Biochemist: The target is a DUF3349 domain-containing protein from Micromonospora.

Target sequence: MLPSHLIRELETLRRAYPDGVPGEDYLPLLVVLWPDFSDRNLAAVVAELTQGHPVDVNHDATAAVAGRRRPPASDVERVRERLASAGYVVDDGETHE

Starting minibinder: SIFAEFLKKLAELLKAGPKTASEALDALEKAASEVSPELLEIVERLKEEGLESKEDVSEAFVLGLQAAGYSSSDYKAFVEVYQAGVEAHPEANN

Predicted complex (target, then binder):
Amino acid sequence: MLPSHLIRELETLRRAYPDGVPGEDYLPLLVVLWPDFSDRNLAAVVAELTQGHPVDVNHDATAAVAGRRRPPASDVERVRERLASAGYVVDDGETHE
Amino acid sequence: SIFAEFLKKLAELLKAGPKTASEALDALEKAASEVSPELLEIVERLKEEGLESKEDVSEAFVLGLQAAGYSSSDYKAFVEVYQAGVEAHPEANN
Repeated sequence: MLPSHLIRELETLRRAYPDGVPGEDYLPLLVVLWPDFSDRNLAAVVAELTQGHPVDVNHDATAAVAGRRRPPASDVERVRERLASAGYVVDDGETHE
Repeated sequence: SIFAEFLKKLAELLKAGPKTASEALDALEKAASEVSPELLEIVERLKEEGLESKEDVSEAFVLGLQAAGYSSSDYKAFVEVYQAGVEAHPEANN
């Protein structure tokens, strides 16, 4: 279930990945989004995008940013650029919590 | 705040460049012991888990902070401080 205040963010992510998120982009995507969302909102929006479960997304994001599954910086930057090209922008930080 | 003071102490301790999970845990423990019994309890539980890498330590600590109800801004700041201090590159290390 996706909170209504995240619909615009989800639409932007679907624009970046209209055919789904490739396996090699999943962890880099979580790293890119990590600073912009609360853990609950990140888990919710990515679980909806990937048809996964928010608890699994939270554990994957933690492993990617803080754990052993940190992706290469080049993959993170490639995904960051892809999101930017689809119109992903960070609001002024007060609205993603 | 208490957590901000914890991070200041942690950043200073991490300048030593811990090389092992045990050294990283010792830095966490010392910073936590100087600031908050609650944070110290979290670190003490981590030391019982037999964590073997610095990345496993940071992952487990973040999960522990989440379970204890710390804010997203708190444990995200922790990740920034921790990774700056421990050189979390797994192979051709800087």

Structural biologist: Every structure and binding effect we discuss is computed, not measured.

Biochemist: Is the binder with E59Y and S73Y worse at binding than the starting design?

Structural biologist: The start has no reliable placement on the target, so Glu59 and Ser73 have no assignable partners. Yes, it is predicted to be worse. Placement remains uncertain, so contacts cannot explain why.

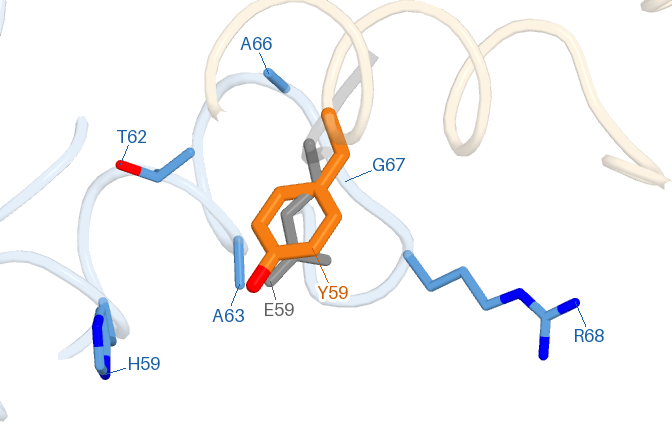
E59Y near target His59, Thr62 and Ala63, with the old side chain gray, the new one orange and target residues blue. Each close-up shows one of several predicted models, with close polar atoms joined by dashes; some don't hold up in repeat predictions, and the text doesn't count them.

Biochemist: Does binding rise after E55R and Q66N?

Structural biologist: Binder Glu55 and Gln66, in helix 4, also lack defined partners. No, predicted binding falls, again without a dependable interface to interpret.

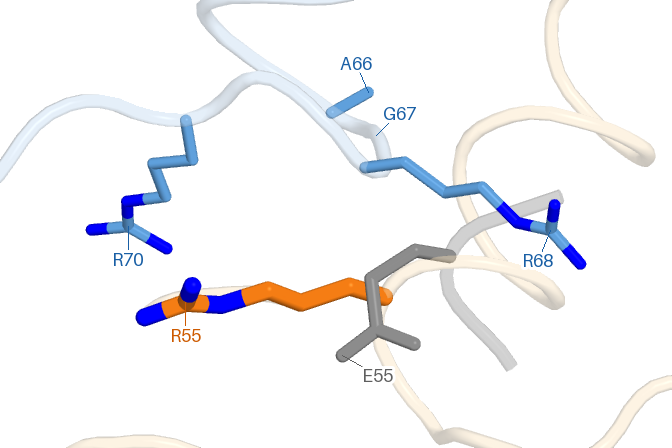
E55R near target Gly67, Arg68 and Arg70.

Biochemist: Is S72L with K76V an improvement?

Structural biologist: Binder Ser72 and Lys76 sit in helix 5, their contacts unknown. No, it is a predicted step backward. The docking is unresolved, and the start remains the incumbent, our best design so far.

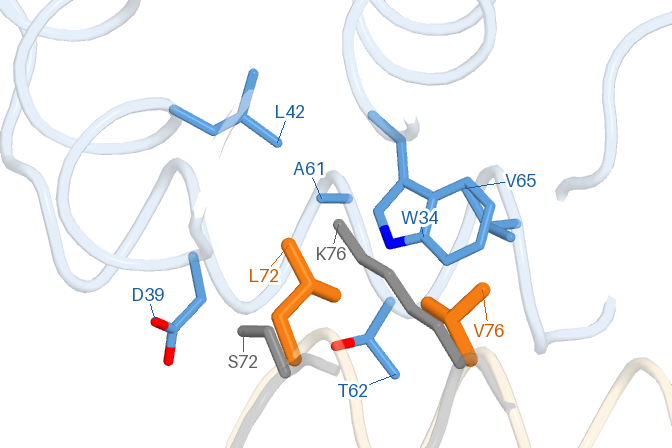
S72L and K76V near target Trp34 and Asp39, with the old binder laid onto the new pose.

Biochemist: Do Y75Q and Q83R strengthen the binder's hold?

Structural biologist: Neither Tyr75 nor Gln83, in binder helix 5, has established contacts. Yes, predicted binding strengthens greatly, and both changes carry forward. A defined interface appears: Gln75 hydrogen-bonds to target Asp39, while Arg83 hydrogen-bonds to the target's Val65 backbone and rests against its Arg70 despite their like charges. These hydrogen bonds may anchor the helix, though neither change can be credited alone.

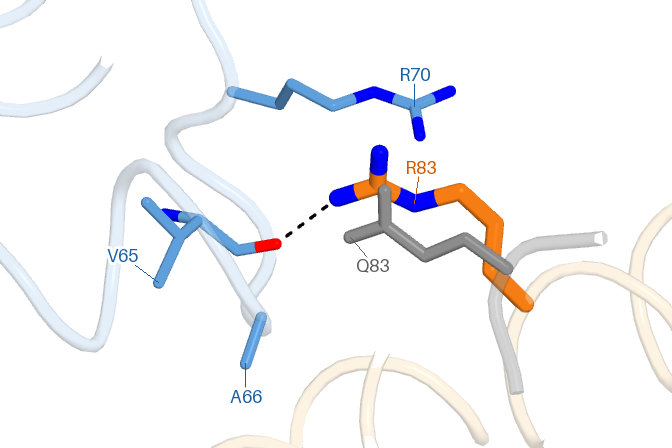
Q83R near target Val65, Ala66 and Arg70.

Biochemist: What does E59Y alone do to binding now?

Structural biologist: Binder Glu59 lies against target Thr62, Ala63 and Gly67. The change strengthens predicted binding and is kept. Tyr59 covers Thr62 and Ala63, an uncharged patch that probably suits a ring better than a carboxylate. This change loses in the earlier design, but there it comes with S73Y and lacks a settled interface.

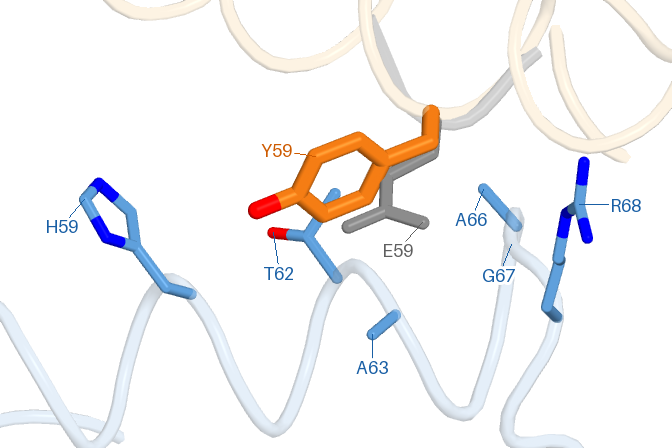
E59Y near target Thr62, Ala63 and Gly67.

Biochemist: Do K15R and Q66R compromise recognition of the target?

Structural biologist: Binder Lys15, in helix 1, makes no lasting contact, while Gln66 hydrogen-bonds to target Asn58 and Thr62. Yes, modelled recognition is badly compromised, and the binder no longer docks reliably. I suspect the loss of glutamine's bonds, though K15R could contribute.

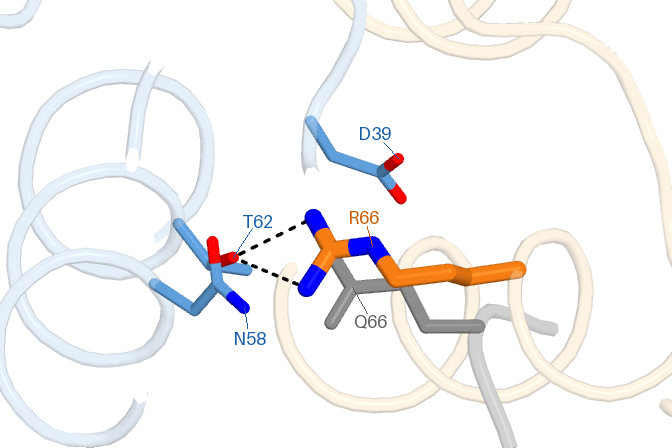
Q66R near target Asp39, Asn58 and Thr62.

Biochemist: Is the R83Y design worse than the incumbent?

Structural biologist: Binder Arg83 bonds to the target's Val65 backbone and leans on its Arg70. Yes, predicted binding is worse. Tyr83 bonds to the target's Ala66 backbone instead, touching Ala66 and Arg70. Binder Val62 gains contact with target Ala66, but binder Asp56 loses its packing against target Arg68, possibly a poor trade.

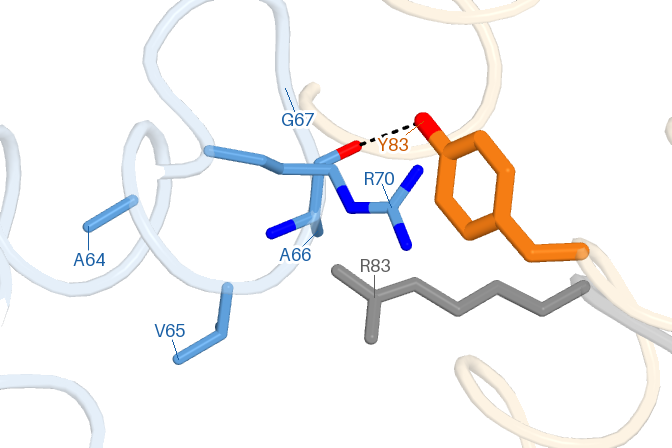
R83Y near target Val65, Ala66 and Arg70.

Biochemist: Tell me whether binding rises after Y59L and K76Y.

Structural biologist: Binder Tyr59 covers target Thr62 and Ala63. Binder Lys76 hydrogen-bonds to the backbone of target Trp34 and Phe37 and lies along Trp34 and Pro35. No, computed binding falls steeply, leaving no trustworthy pose. Tyrosine probably cannot reproduce lysine's backbone bonds, and removing the ring at 59 may add to the cost.

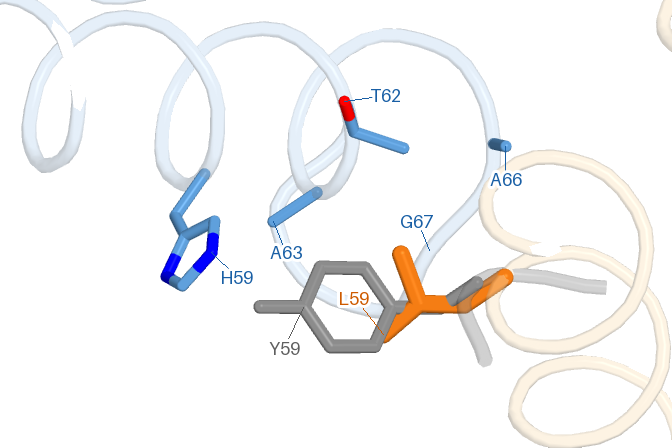
Y59L near target Thr62 and Ala63.

Biochemist: Is K76I with R83V an improvement over the incumbent?

Structural biologist: Binder Lys76 and Arg83 both bond to target backbone, at Trp34 and Phe37 and at Val65 respectively. No, it is a large predicted step backward. Ile76 still touches target Trp34, and Val83 target Arg70, but those bonds vanish. Nonpolar contact seems insufficient, even with a new hydrogen bond from binder Ser53 to target Arg68.

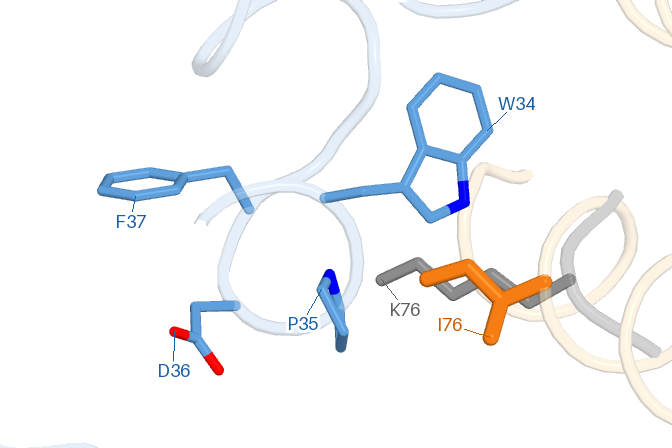
K76I near target Trp34, Pro35 and Phe37.

Biochemist: Do S53A and R83E tighten the binder's grip?

Structural biologist: Ser53, in a binder loop, grazes target Arg68, and Arg83 holds the target's Val65 backbone beside Arg70. No, predicted binding gets much weaker. Ala53 still only brushes Arg68. Glu83 gains a salt bridge to Arg70 but lacks the backbone bond. Binder Lys76 also loses its bond to target Phe37, and binder Asp56 and Ser72 lose packing against target Arg68 and Ser38. Matching charges apparently cannot repay those losses.

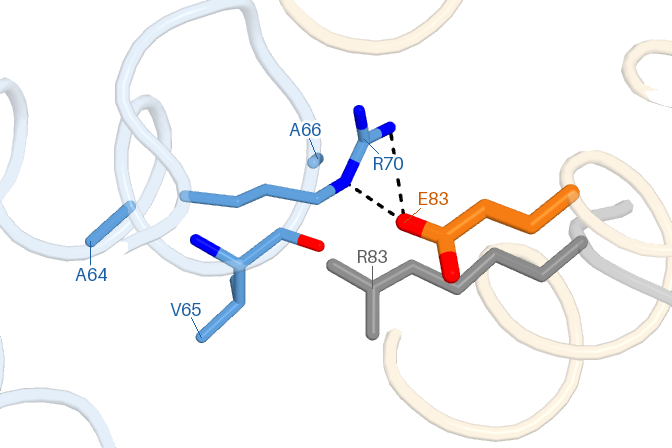
R83E near target Val65 and Arg70.

Biochemist: What do S53E and S58A do to binding?

Structural biologist: Binder Ser53 skims target Arg68, while Ser58 hydrogen-bonds to the target's Ala66 backbone. The pair greatly weakens modelled binding. Glu53 settles against Arg68, but binder Glu55 and Asp56 lose their packing there. Ala58 touches Ala66 with no hydroxyl to bond it. Either disturbance could be responsible.

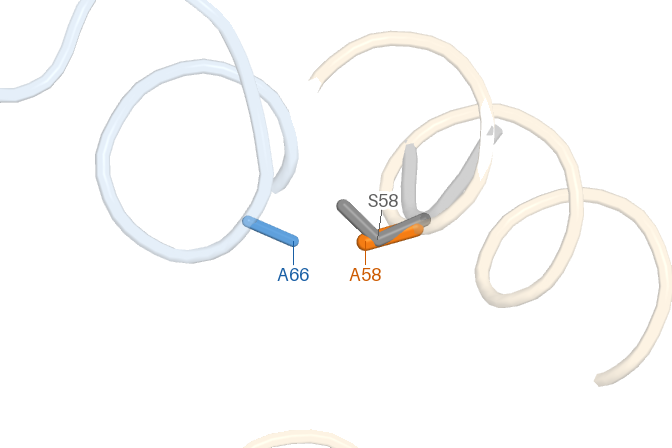
S58A beside target Ala66.

Biochemist: Does Q66S compromise recognition?

Structural biologist: Binder Gln66 bonds to target Asn58 and Thr62. Yes, predicted recognition suffers severely, and the pose becomes uncertain. This design isolates position 66: serine is polar too, but probably too short to span those partners.

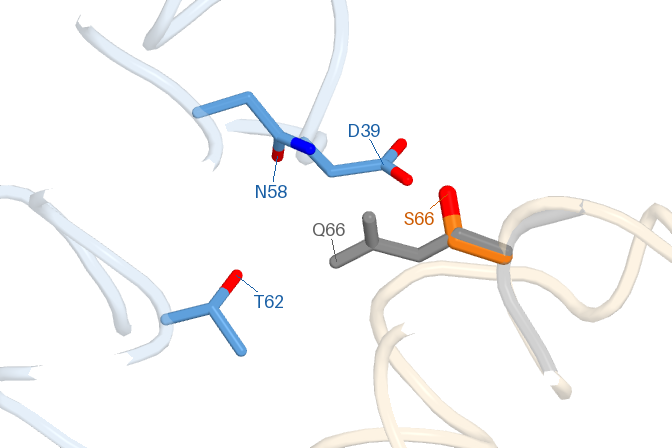
Q66S near target Asp39, Asn58 and Thr62, with the variant laid onto the earlier design's pose.

Biochemist: Is the design with E55Q and Q75Y worse at binding?

Structural biologist: Binder Glu55 rests on target Gly67 and Arg68, and Gln75 bonds to target Asp39. Yes, far worse in the prediction, with no settled docking. Restoring the bulky tyrosine plausibly disrupts the Asp39 bond, although E55Q may share the blame.

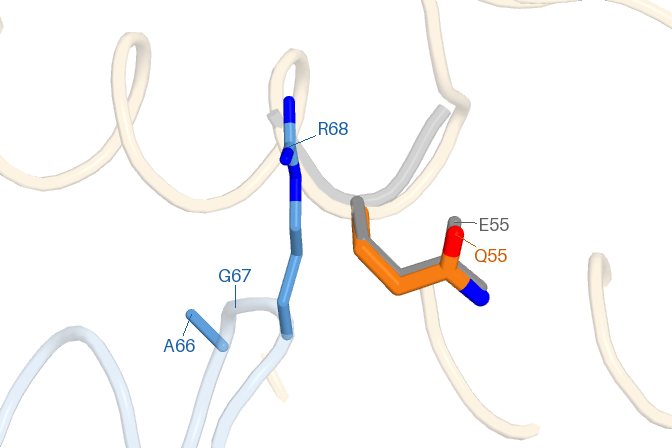
E55Q near target Ala66, Gly67 and Arg68.

Biochemist: Does binding rise after D56K and S58A?

Structural biologist: Binder Asp56 forms a salt bridge with target Arg68, and Ser58 bonds to the target's Ala66 backbone. No, expected binding falls sharply, and the binder's position is unclear. Lysine may repel Arg68, while alanine again removes the bonding hydroxyl.

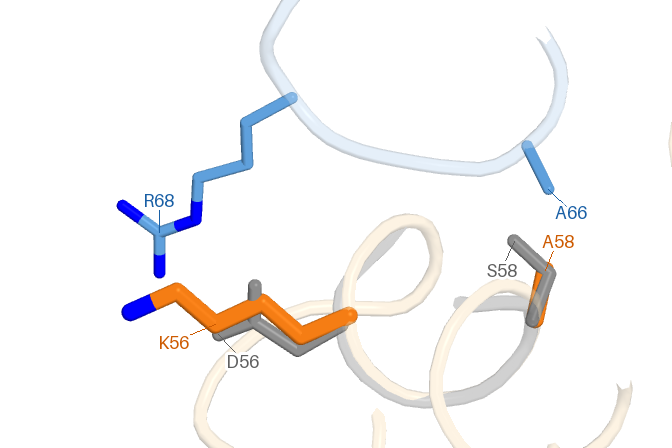
D56K and S58A near target Ala66 and Arg68, with the variant laid onto the earlier design's pose.

Biochemist: Is S58Y with Q75Y an improvement?

Structural biologist: Binder Ser58 and Gln75 bond to target Ala66 and Asp39 respectively. No, it is a major predicted setback, without a credible pose. Large rings may crowd both polar contacts, but their effects cannot be separated.

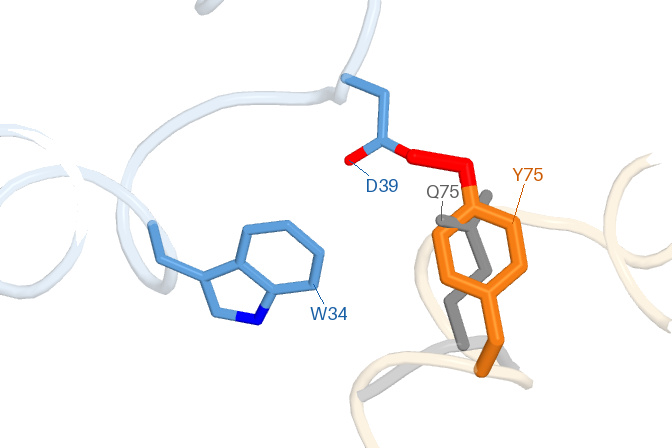
Q75Y near target Trp34 and Asp39.

Biochemist: Do E55A and G64A strengthen the hold on the target?

Structural biologist: Binder Glu55 meets target Gly67 and Arg68, while binder Gly64 has no persistent target partner. Yes, predicted binding strengthens, and both changes are kept. Ala55 retains the same partners and Ala64 gains none, so contacts do not explain the gain. Alanine favors helices, especially compared with glycine, and may steady helix 4.

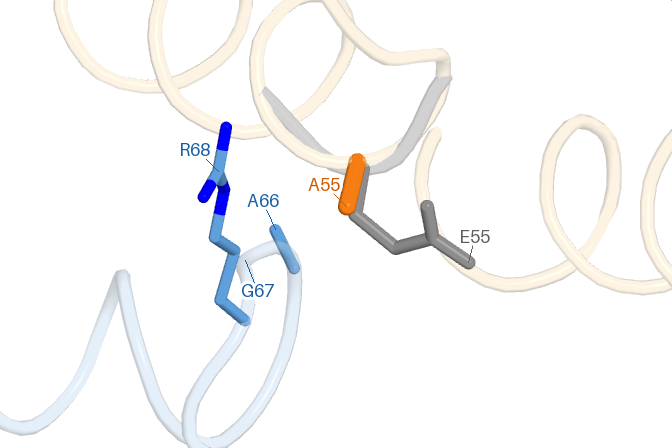
E55A near target Ala66, Gly67 and Arg68.

Biochemist: What do Q66R and R83S do to binding?

Structural biologist: Binder Gln66 bonds to target Asn58 and Thr62 and now touches Asp39, while Arg83 bonds to the target's Val65 backbone. The changes weaken predicted binding drastically, and no clear interface survives. Arginine may fit glutamine's site poorly, and serine probably cannot reach Val65.

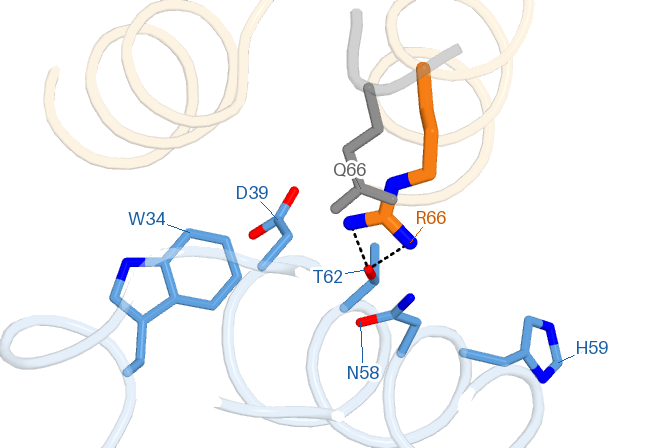
Q66R near target Asp39, Asn58 and Thr62.

Biochemist: Which design is best overall?

Structural biologist: The incumbent carrying E55A, E59Y, G64A, Y75Q and Q83R. It is predicted to bind far better than the start, with a confidently modelled interface.

Its sequence: SIFAEFLKKLAELLKAGPKTASEALDALEKAASEVSPELLEIVERLKEEGLESKADVSYAFVLALQAAGYSSSDQKAFVEVYRAGVEAHPEANN

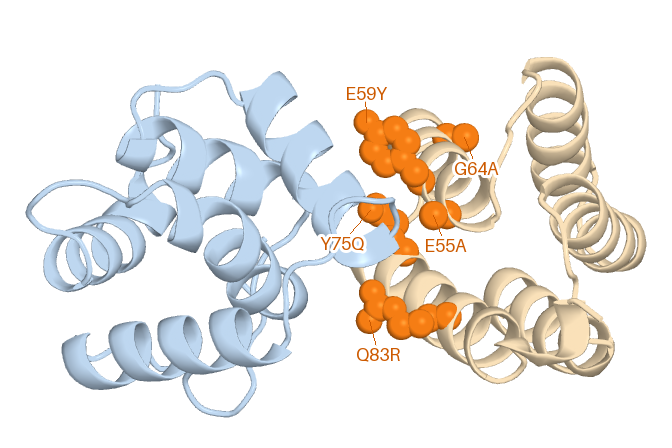
The final complex, with the target pale blue, the binder pale orange and side chains that differ from the start as orange spheres.

Biochemist: What does this target want from a binder?

Structural biologist: The predictions favor well-placed polar groups along binder helices 4 and 5. Gln66 reaches target Asn58 and Thr62, while Gln75 and Ser72 engage target Asp39. The long donors Lys76 and Arg83 and the small Ser58 bond to target backbone. Acidic Asp56 and Glu87 pair with target Arg68 and Arg70.

They also favor aromatic Tyr59, with nonpolar Val62 and Leu63, around target Thr62, and alanines at binder positions 55 and 64, judged only together. They disfavor shortening Gln66 or putting tyrosine at 83. Paired changes also caution against tyrosine at 75, hydrophobic residues at 76, a positive charge at 56, replacing Ser58, and trading Arg83's backbone bond for a salt bridge.